# Minibinder variants against an ArsR family regulator

The target was an ArsR family transcriptional regulator from Gammaproteobacteria.

Target sequence: MAIDKVMSEHQRLSILLALGAMNGYQTNDSMLQSACAAYGHTMSNDRVLSHLAWLKEQGLVSLESNGAYTMATLSGRGQDVSNGMATCPGVKKPRAK

Starting minibinder: SRDALIKAIAARIQSGEYNFAGDVYALRRSGAWKEIIAEAKKKYPDDPEAQENFSEYEVVLKQ

The two are predicted to dock like this:
Amino acid sequence: MAIDKVMSEHQRLSILLALGAMNGYQTNDSMLQSACAAYGHTMSNDRVLSHLAWLKEQGLVSLESNGAYTMATLSGRGQDVSNGMATCPGVKKPRAK
Amino acid sequence: SRDALIKAIAARIQSGEYNFAGDVYALRRSGAWKEIIAEAKKKYPDDPEAQENFSEYEVVLKQ
Repeated sequence: MAIDKVMSEHQRLSILLALGAMNGYQTNDSMLQSACAAYGHTMSNDRVLSHLAWLKEQGLVSLESNGAYTMATLSGRGQDVSNGMATCPGVKKPRAK
Repeated sequence: SRDALIKAIAARIQSGEYNFAGDVYALRRSGAWKEIIAEAKKKYPDDPEAQENFSEYEVVLKQ
């Protein structure tokens, strides 16, 4: 089991959890970087943006850029994956609640 | 104590509270993560999600 795979799966879960804790289930990439660090996942901004692109491709978030920032919004499926009610290979599955 | 750390990590996993990076940090600072994880796996044999997390801690802690 490769360490990068384990860490990427946990980092992606932390992004979904951070979005679920935001008003409106959305925030920008800089705030996500800070929120994930509060969960103990310190990532470069490039790493956050890479995960967001990947999560968008899976249908777990939607992304909107306004030239300076990327705004991410948690989808309904993204919320289900973050609380363990659905699965997505590449995202750590938490215990269902 | 090791037992207190094991119980705290297991309780977080069982409740669904997410703290993977914090658990890795605590295990690394313990100075005995290999023994602690081995003991934890024995204490929770019927919890496959906990077993998966314990194995993931090993992967990260090995570097």

Every structure and binding outcome here was predicted by computer, and none was measured.

## Around the target's His10 and Lys92

The starting design served as our first template. We began with three binder mutations together, F20A, N53D and E56Y, and predicted binding was reduced. In the template, Phe20 rested against the target's His10, and Asn53 hydrogen-bonded to the target's Lys92. Glu56 reached both, through a hydrogen bond to the histidine and a salt bridge to the lysine. The variant could not be placed reliably on the target, and no single mutation could be blamed.

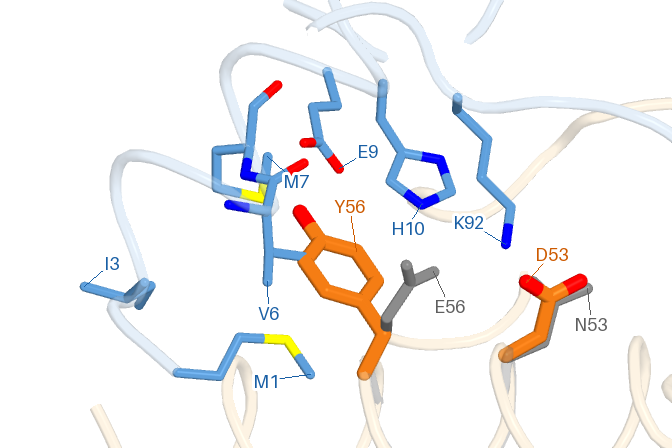
E56Y and N53D overlaid on the template's pose near the target's Val6, Glu9, His10 and Lys92, with old side chains gray, new ones orange and target residues blue. These views use one predicted model apiece and draw its polar contacts as dashes; some don't hold up in repeat predictions, and the text doesn't count them.

Next came Y18G, a poorer predicted binder. From a binder loop, Tyr18 had hydrogen-bonded to the target's His10 and His41 while lying against its Leu13 and Leu17. Glycine has no side chain to do either job and also loosens a loop, which may explain why no dependable pose emerged.

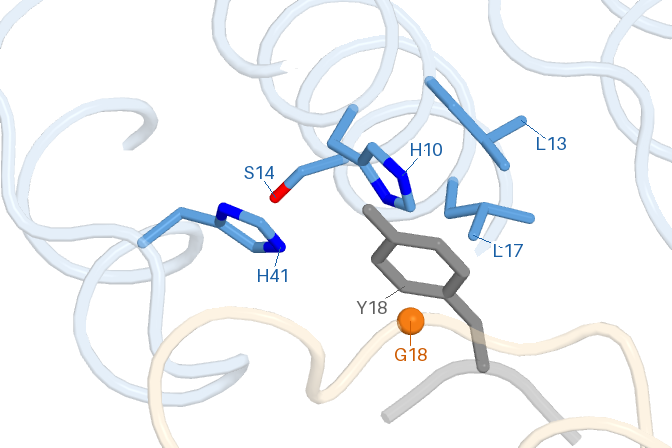
Y18G beside the target's His10, Leu13, Leu17 and His41.

## The target's loops and neighboring helices

With A21M, E49Q and V59A together, predicted binding improved. Binder Ala21 had touched only the target's Gly40, whereas the longer methionine reached His41 as well. Binder Gln49 gave up the glutamate's salt bridge to the target's Arg95, but stayed against that residue and gained a hydrogen bond to the backbone of nearby Lys93.

At binder position 59, valine had nestled among the target's Met1, Ile3 and Val6, and alanine only grazed the first two. The gains apparently outweighed the losses, and all three mutations went into the new template.

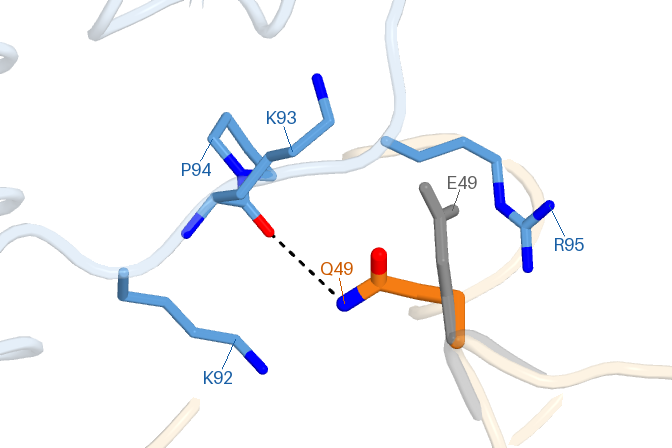
E49Q alongside the target's Lys92, Lys93, Pro94 and Arg95.

On that template, F20Y reduced predicted binding sharply. The mutation added just a hydroxyl to the ring that had leaned on the target's His10, yet the binder's placement became uncertain. Perhaps the site had no room or partner for a polar group.

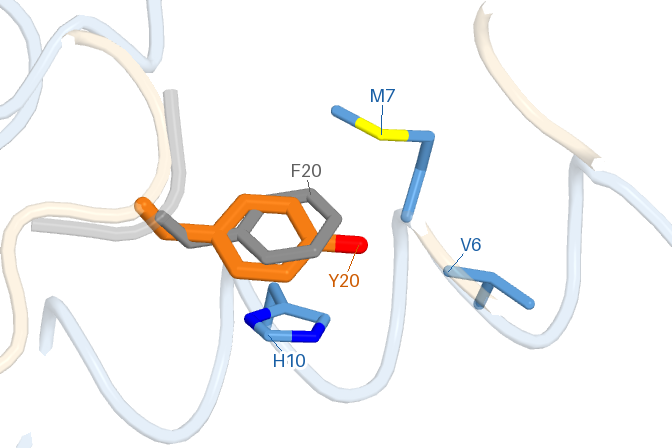
F20Y overlaid on the template's pose, with the target's Val6, Met7 and His10.

The variant combining M21L, Y25Q and E52D was a much poorer predicted binder. Beforehand, binder Met21 lay against the target's Gly40 and His41, binder Tyr25 brushed that same glycine, and binder Glu52 formed a salt bridge with the target's Lys92. Leucine and aspartate both have less reach than the residues they replaced, but without a trustworthy pose, that explanation remained a guess.

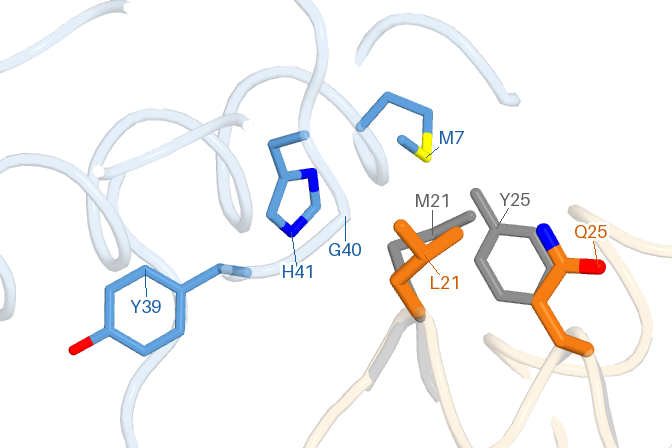
M21L and Y25Q superimposed on the template's pose near the target's Met7, Tyr39, Gly40 and His41.

Then came I13V, Q14L and E56G, and predicted binding fell steeply. Binder residues 13 and 14 had hydrogen-bonded to the target's Arg95 through their backbones, which other side chains could in principle preserve. Glycine at 56, however, removed the carboxylate linking the target's His10 and Lys92. That made it the natural suspect, although it was not tested alone and the modelled complex was unreliable.

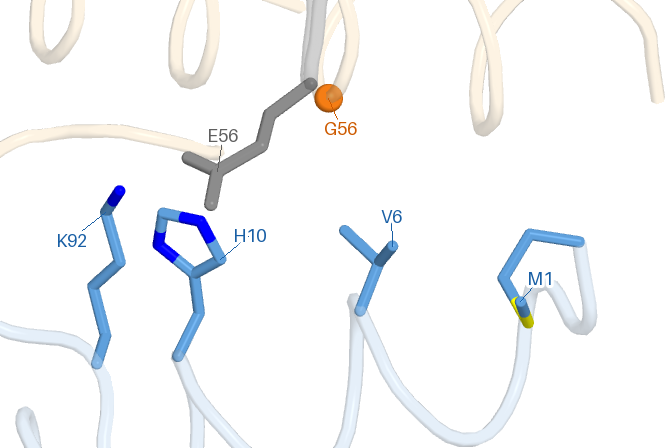
E56G with the target's Met1, Val6, His10 and Lys92.

Back in the binder's loop, Y18N greatly reduced predicted binding. In this template, Tyr18 hydrogen-bonded to the target's His10 and His41 and sat against its Leu13, Leu17 and Tyr39. Asparagine can form hydrogen bonds, but it was probably too small and polar to cover that patch. No clear binding mode emerged.

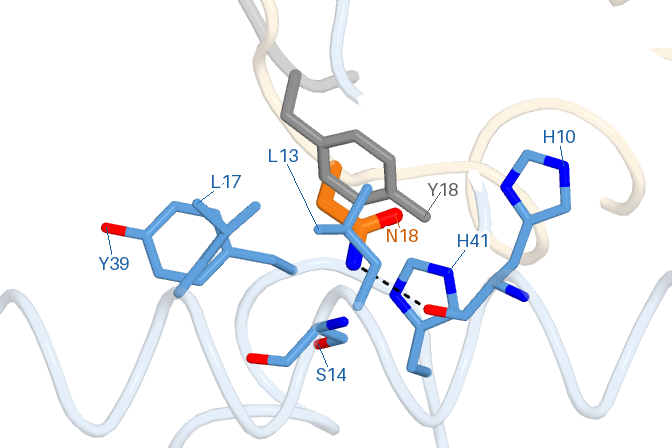
Y18N among the target's His10, Leu13, Leu17, Tyr39 and His41.

D47T, Q49M and N53T together gave a far poorer predicted binder. The replaced residues had all held one target loop: Asp47 by a salt bridge to its Arg95, Gln49 by a hydrogen bond to its Lys93 backbone, and Asn53 by a hydrogen bond to its Lys92. The new contacts could not be established, but losing an acid and two amides plausibly suited this basic loop badly.

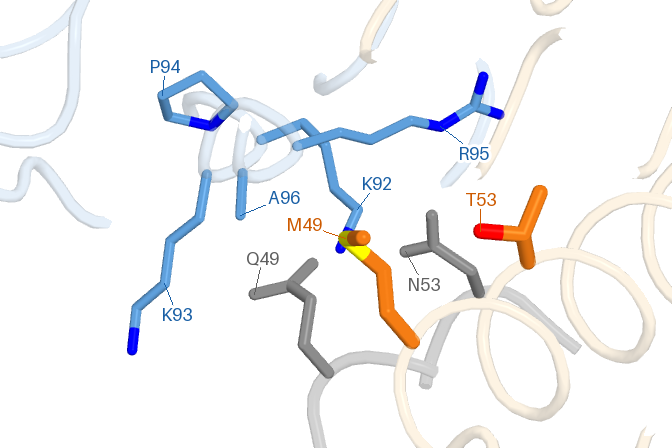
Q49M and N53T beside the target's stretch from Lys92 to Ala96.

What about Y18Q? Predicted binding was strongly reduced, and the pose was unresolved. Glutamine reaches farther than asparagine, yet it too failed to stand in for the tyrosine between the target's histidines and leucines. Taken with glycine, these results suggested that the site needed a broad ring as well as a polar tip.

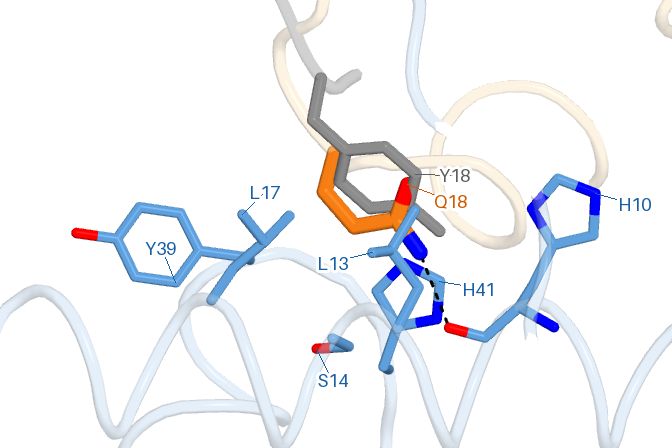
Y18Q with the target's His10, Leu13, Leu17, Tyr39 and His41.

## The target's Lys92 and its histidine patch

N53D on its own improved predicted binding. The binder's hydrogen bond to the target's Lys92 became a salt bridge, since aspartate offers a negative charge in nearly the same shape as asparagine. This variant became the template. You may remember N53D from our first variant, where the accompanying mutations, or the different template, probably hid its value.

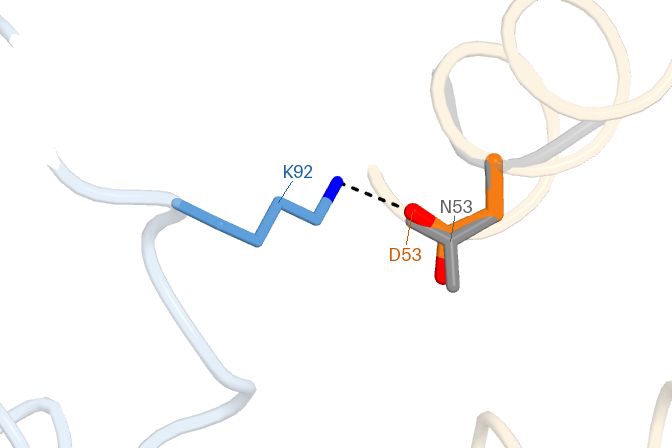
N53D facing the target's Lys92.

From there, M21I, D53E and Q63L made a much poorer predicted binder. In the template, Met21 met the target's Gly40 and His41, Asp53 paired with the target's Lys92, and Gln63 touched the target's Ile3. With all three sites changed and no credible pose, this variant could not tell us which mattered.

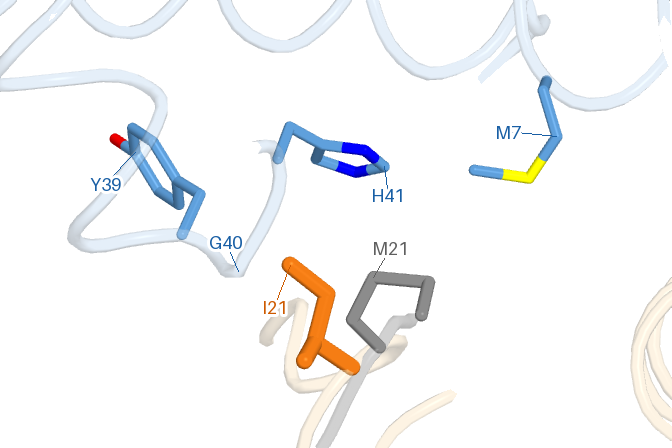
M21I overlaid on the template's pose beside the target's Met7, Tyr39, Gly40 and His41.

With F20N, predicted binding dropped a long way. A small amide replaced the ring against the target's His10, and the binder no longer had a well-defined position. Since tyrosine had also fared badly, the preference seemed to be for a ring without a polar group.

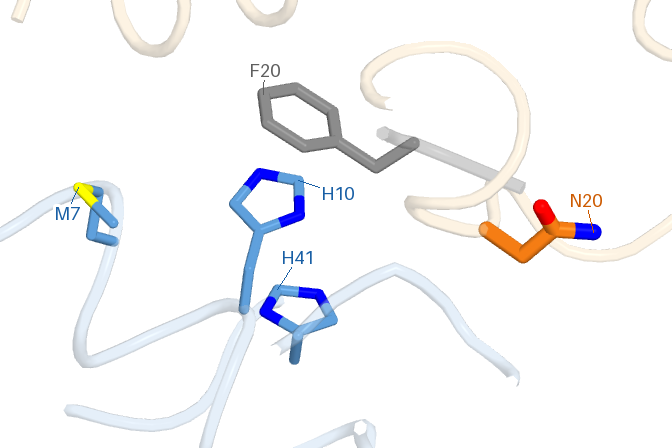
F20N near the target's Met7, His10 and His41.

D53E alone reduced predicted binding severely. Glutamate kept the charge that had paired with the target's Lys92 but added a methylene, and the resulting complex was too uncertain to interpret. Aspartate had now outperformed both asparagine and glutamate, so charge and length both appeared to count. This mutation could also have accounted for the loss seen alongside M21I and Q63L, leaving their effects unknown.

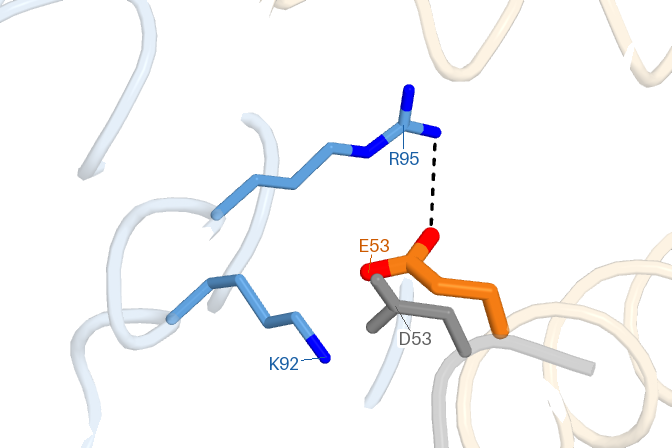
D53E with the target's Lys92 and Arg95.

## The target's N-terminal end

A59V, which restored the starting residue, gave a better predicted binder. Where alanine had only skimmed the target's Met1 and Ile3, valine fitted against its Ile3 and Val6, as one might expect of a branched hydrophobic side chain. Binder Val60 lost its own contact with that isoleucine, but the balance was favorable and Val59 joined the template. In hindsight, V59A had probably been a cost within the earlier triple mutant.

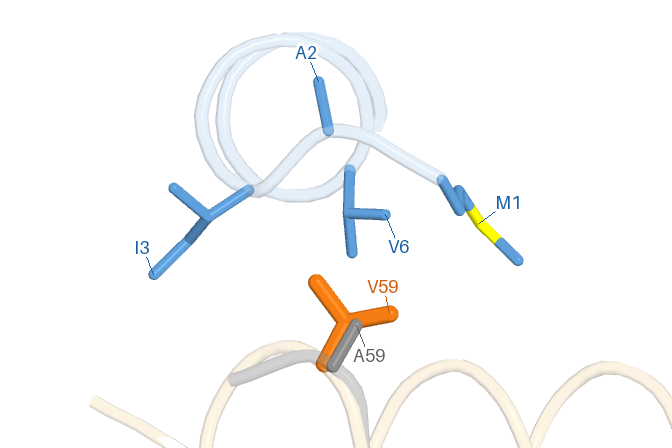
A59V beside the target's Met1, Ala2, Ile3 and Val6.

At the binder's tail, Q63Y reduced predicted binding. Glutamine and tyrosine both lay against the target's Ile3, so the contacts did not explain the difference.

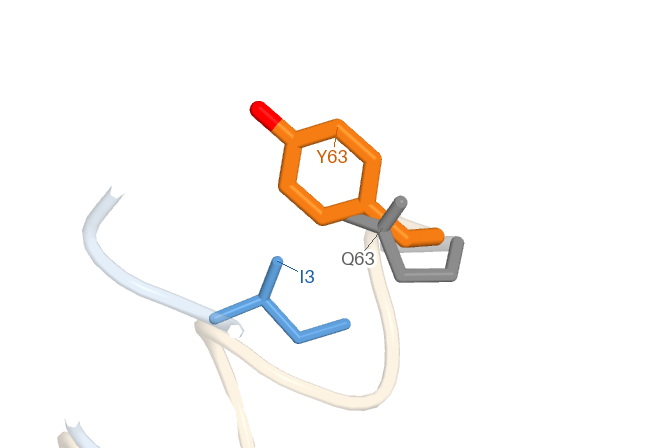
Q63Y next to the target's Ile3.

Combining Q49W, E56S and V59W lowered predicted binding greatly. Bulky tryptophans replaced the glutamine bonded to the target's Lys93 backbone and the valine against its Ile3 and Val6, while serine removed Glu56's charge beside the target's Lys92. Crowding or lost polar contacts could have been responsible, but there was no reliable structure to distinguish them.

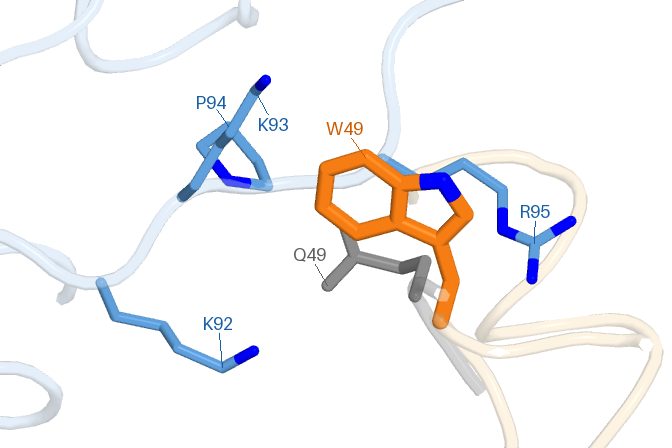
Q49W with the target's Lys92, Lys93, Pro94 and Arg95.

The V59E variant was a far poorer predicted binder. Valine's fit against the target's Ile3 and Val6 gave way to glancing contacts with its Ala2 and Ile3. Binder Val60 regained contact with the isoleucine, which did not compensate. A charged side chain was presumably a poor match for this hydrophobic surface.

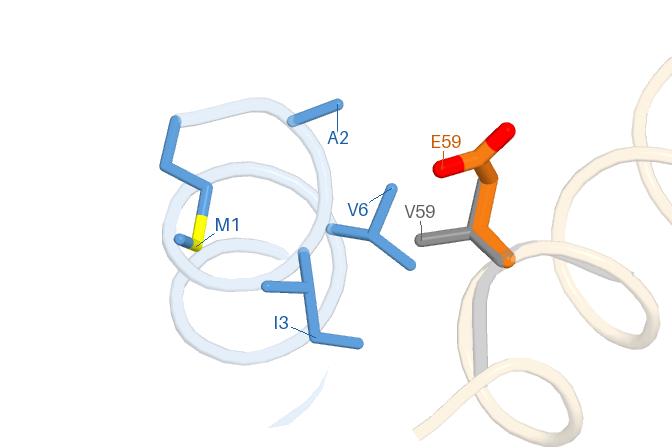
V59E near the target's Met1, Ala2, Ile3 and Val6.

## The target's Gly40 and His41

M21A cut predicted binding substantially. In this template, binder Met21 spanned the target's Met7, Gly40 and His41, whereas alanine reached only the glycine. Binder Tyr18 also lost its contact with the target's Tyr39. This comparison isolated the methionine's value, and suggested that it both filled space and helped seat the nearby tyrosine.

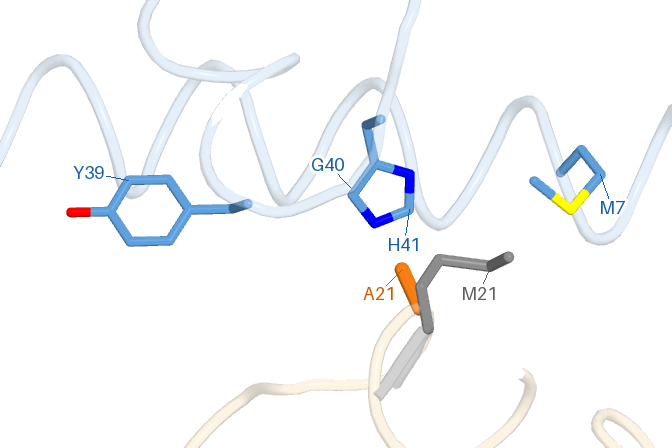
M21A beside the target's Met7, Tyr39, Gly40 and His41.

## The interface as a whole

The best design overall was the template established by A59V. It differed from the start by A21M, E49Q and N53D, and it was a far better predicted binder, with a confidently modelled interface.

Final sequence: SRDALIKAIAARIQSGEYNFMGDVYALRRSGAWKEIIAEAKKKYPDDPQAQEDFSEYEVVLKQ

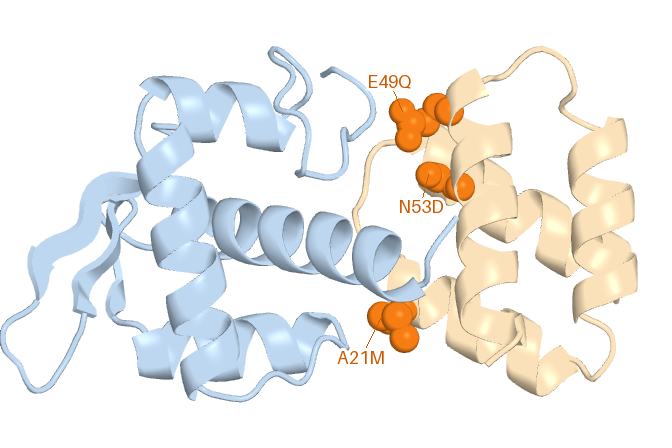
The whole final complex, with the target pale blue, the binder pale orange and side chains that differ from the start as orange spheres.

So what did this target want from a binder? Around its His10 and His41, the predictions favored three large binder side chains: Tyr18 for hydrogen bonds and hydrophobic contact, Phe20 for a nonpolar ring, and Met21 for reach. Against the target's Ile3 and Val6, they favored a compact hydrophobic valine at binder position 59.

Along the target's basic loop, from Lys92 to Arg95, they favored a short acid at binder position 53. The binder's Asp47, Gln49 and Glu56 completed that polar network, although each was only ever mutated alongside other residues.

The predictions argued against trading Tyr18 for glycine or an amide, adding polarity at 20, shrinking 21 or 59 to alanine, lengthening the acid at 53, and placing glutamate at 59 or tyrosine at 63.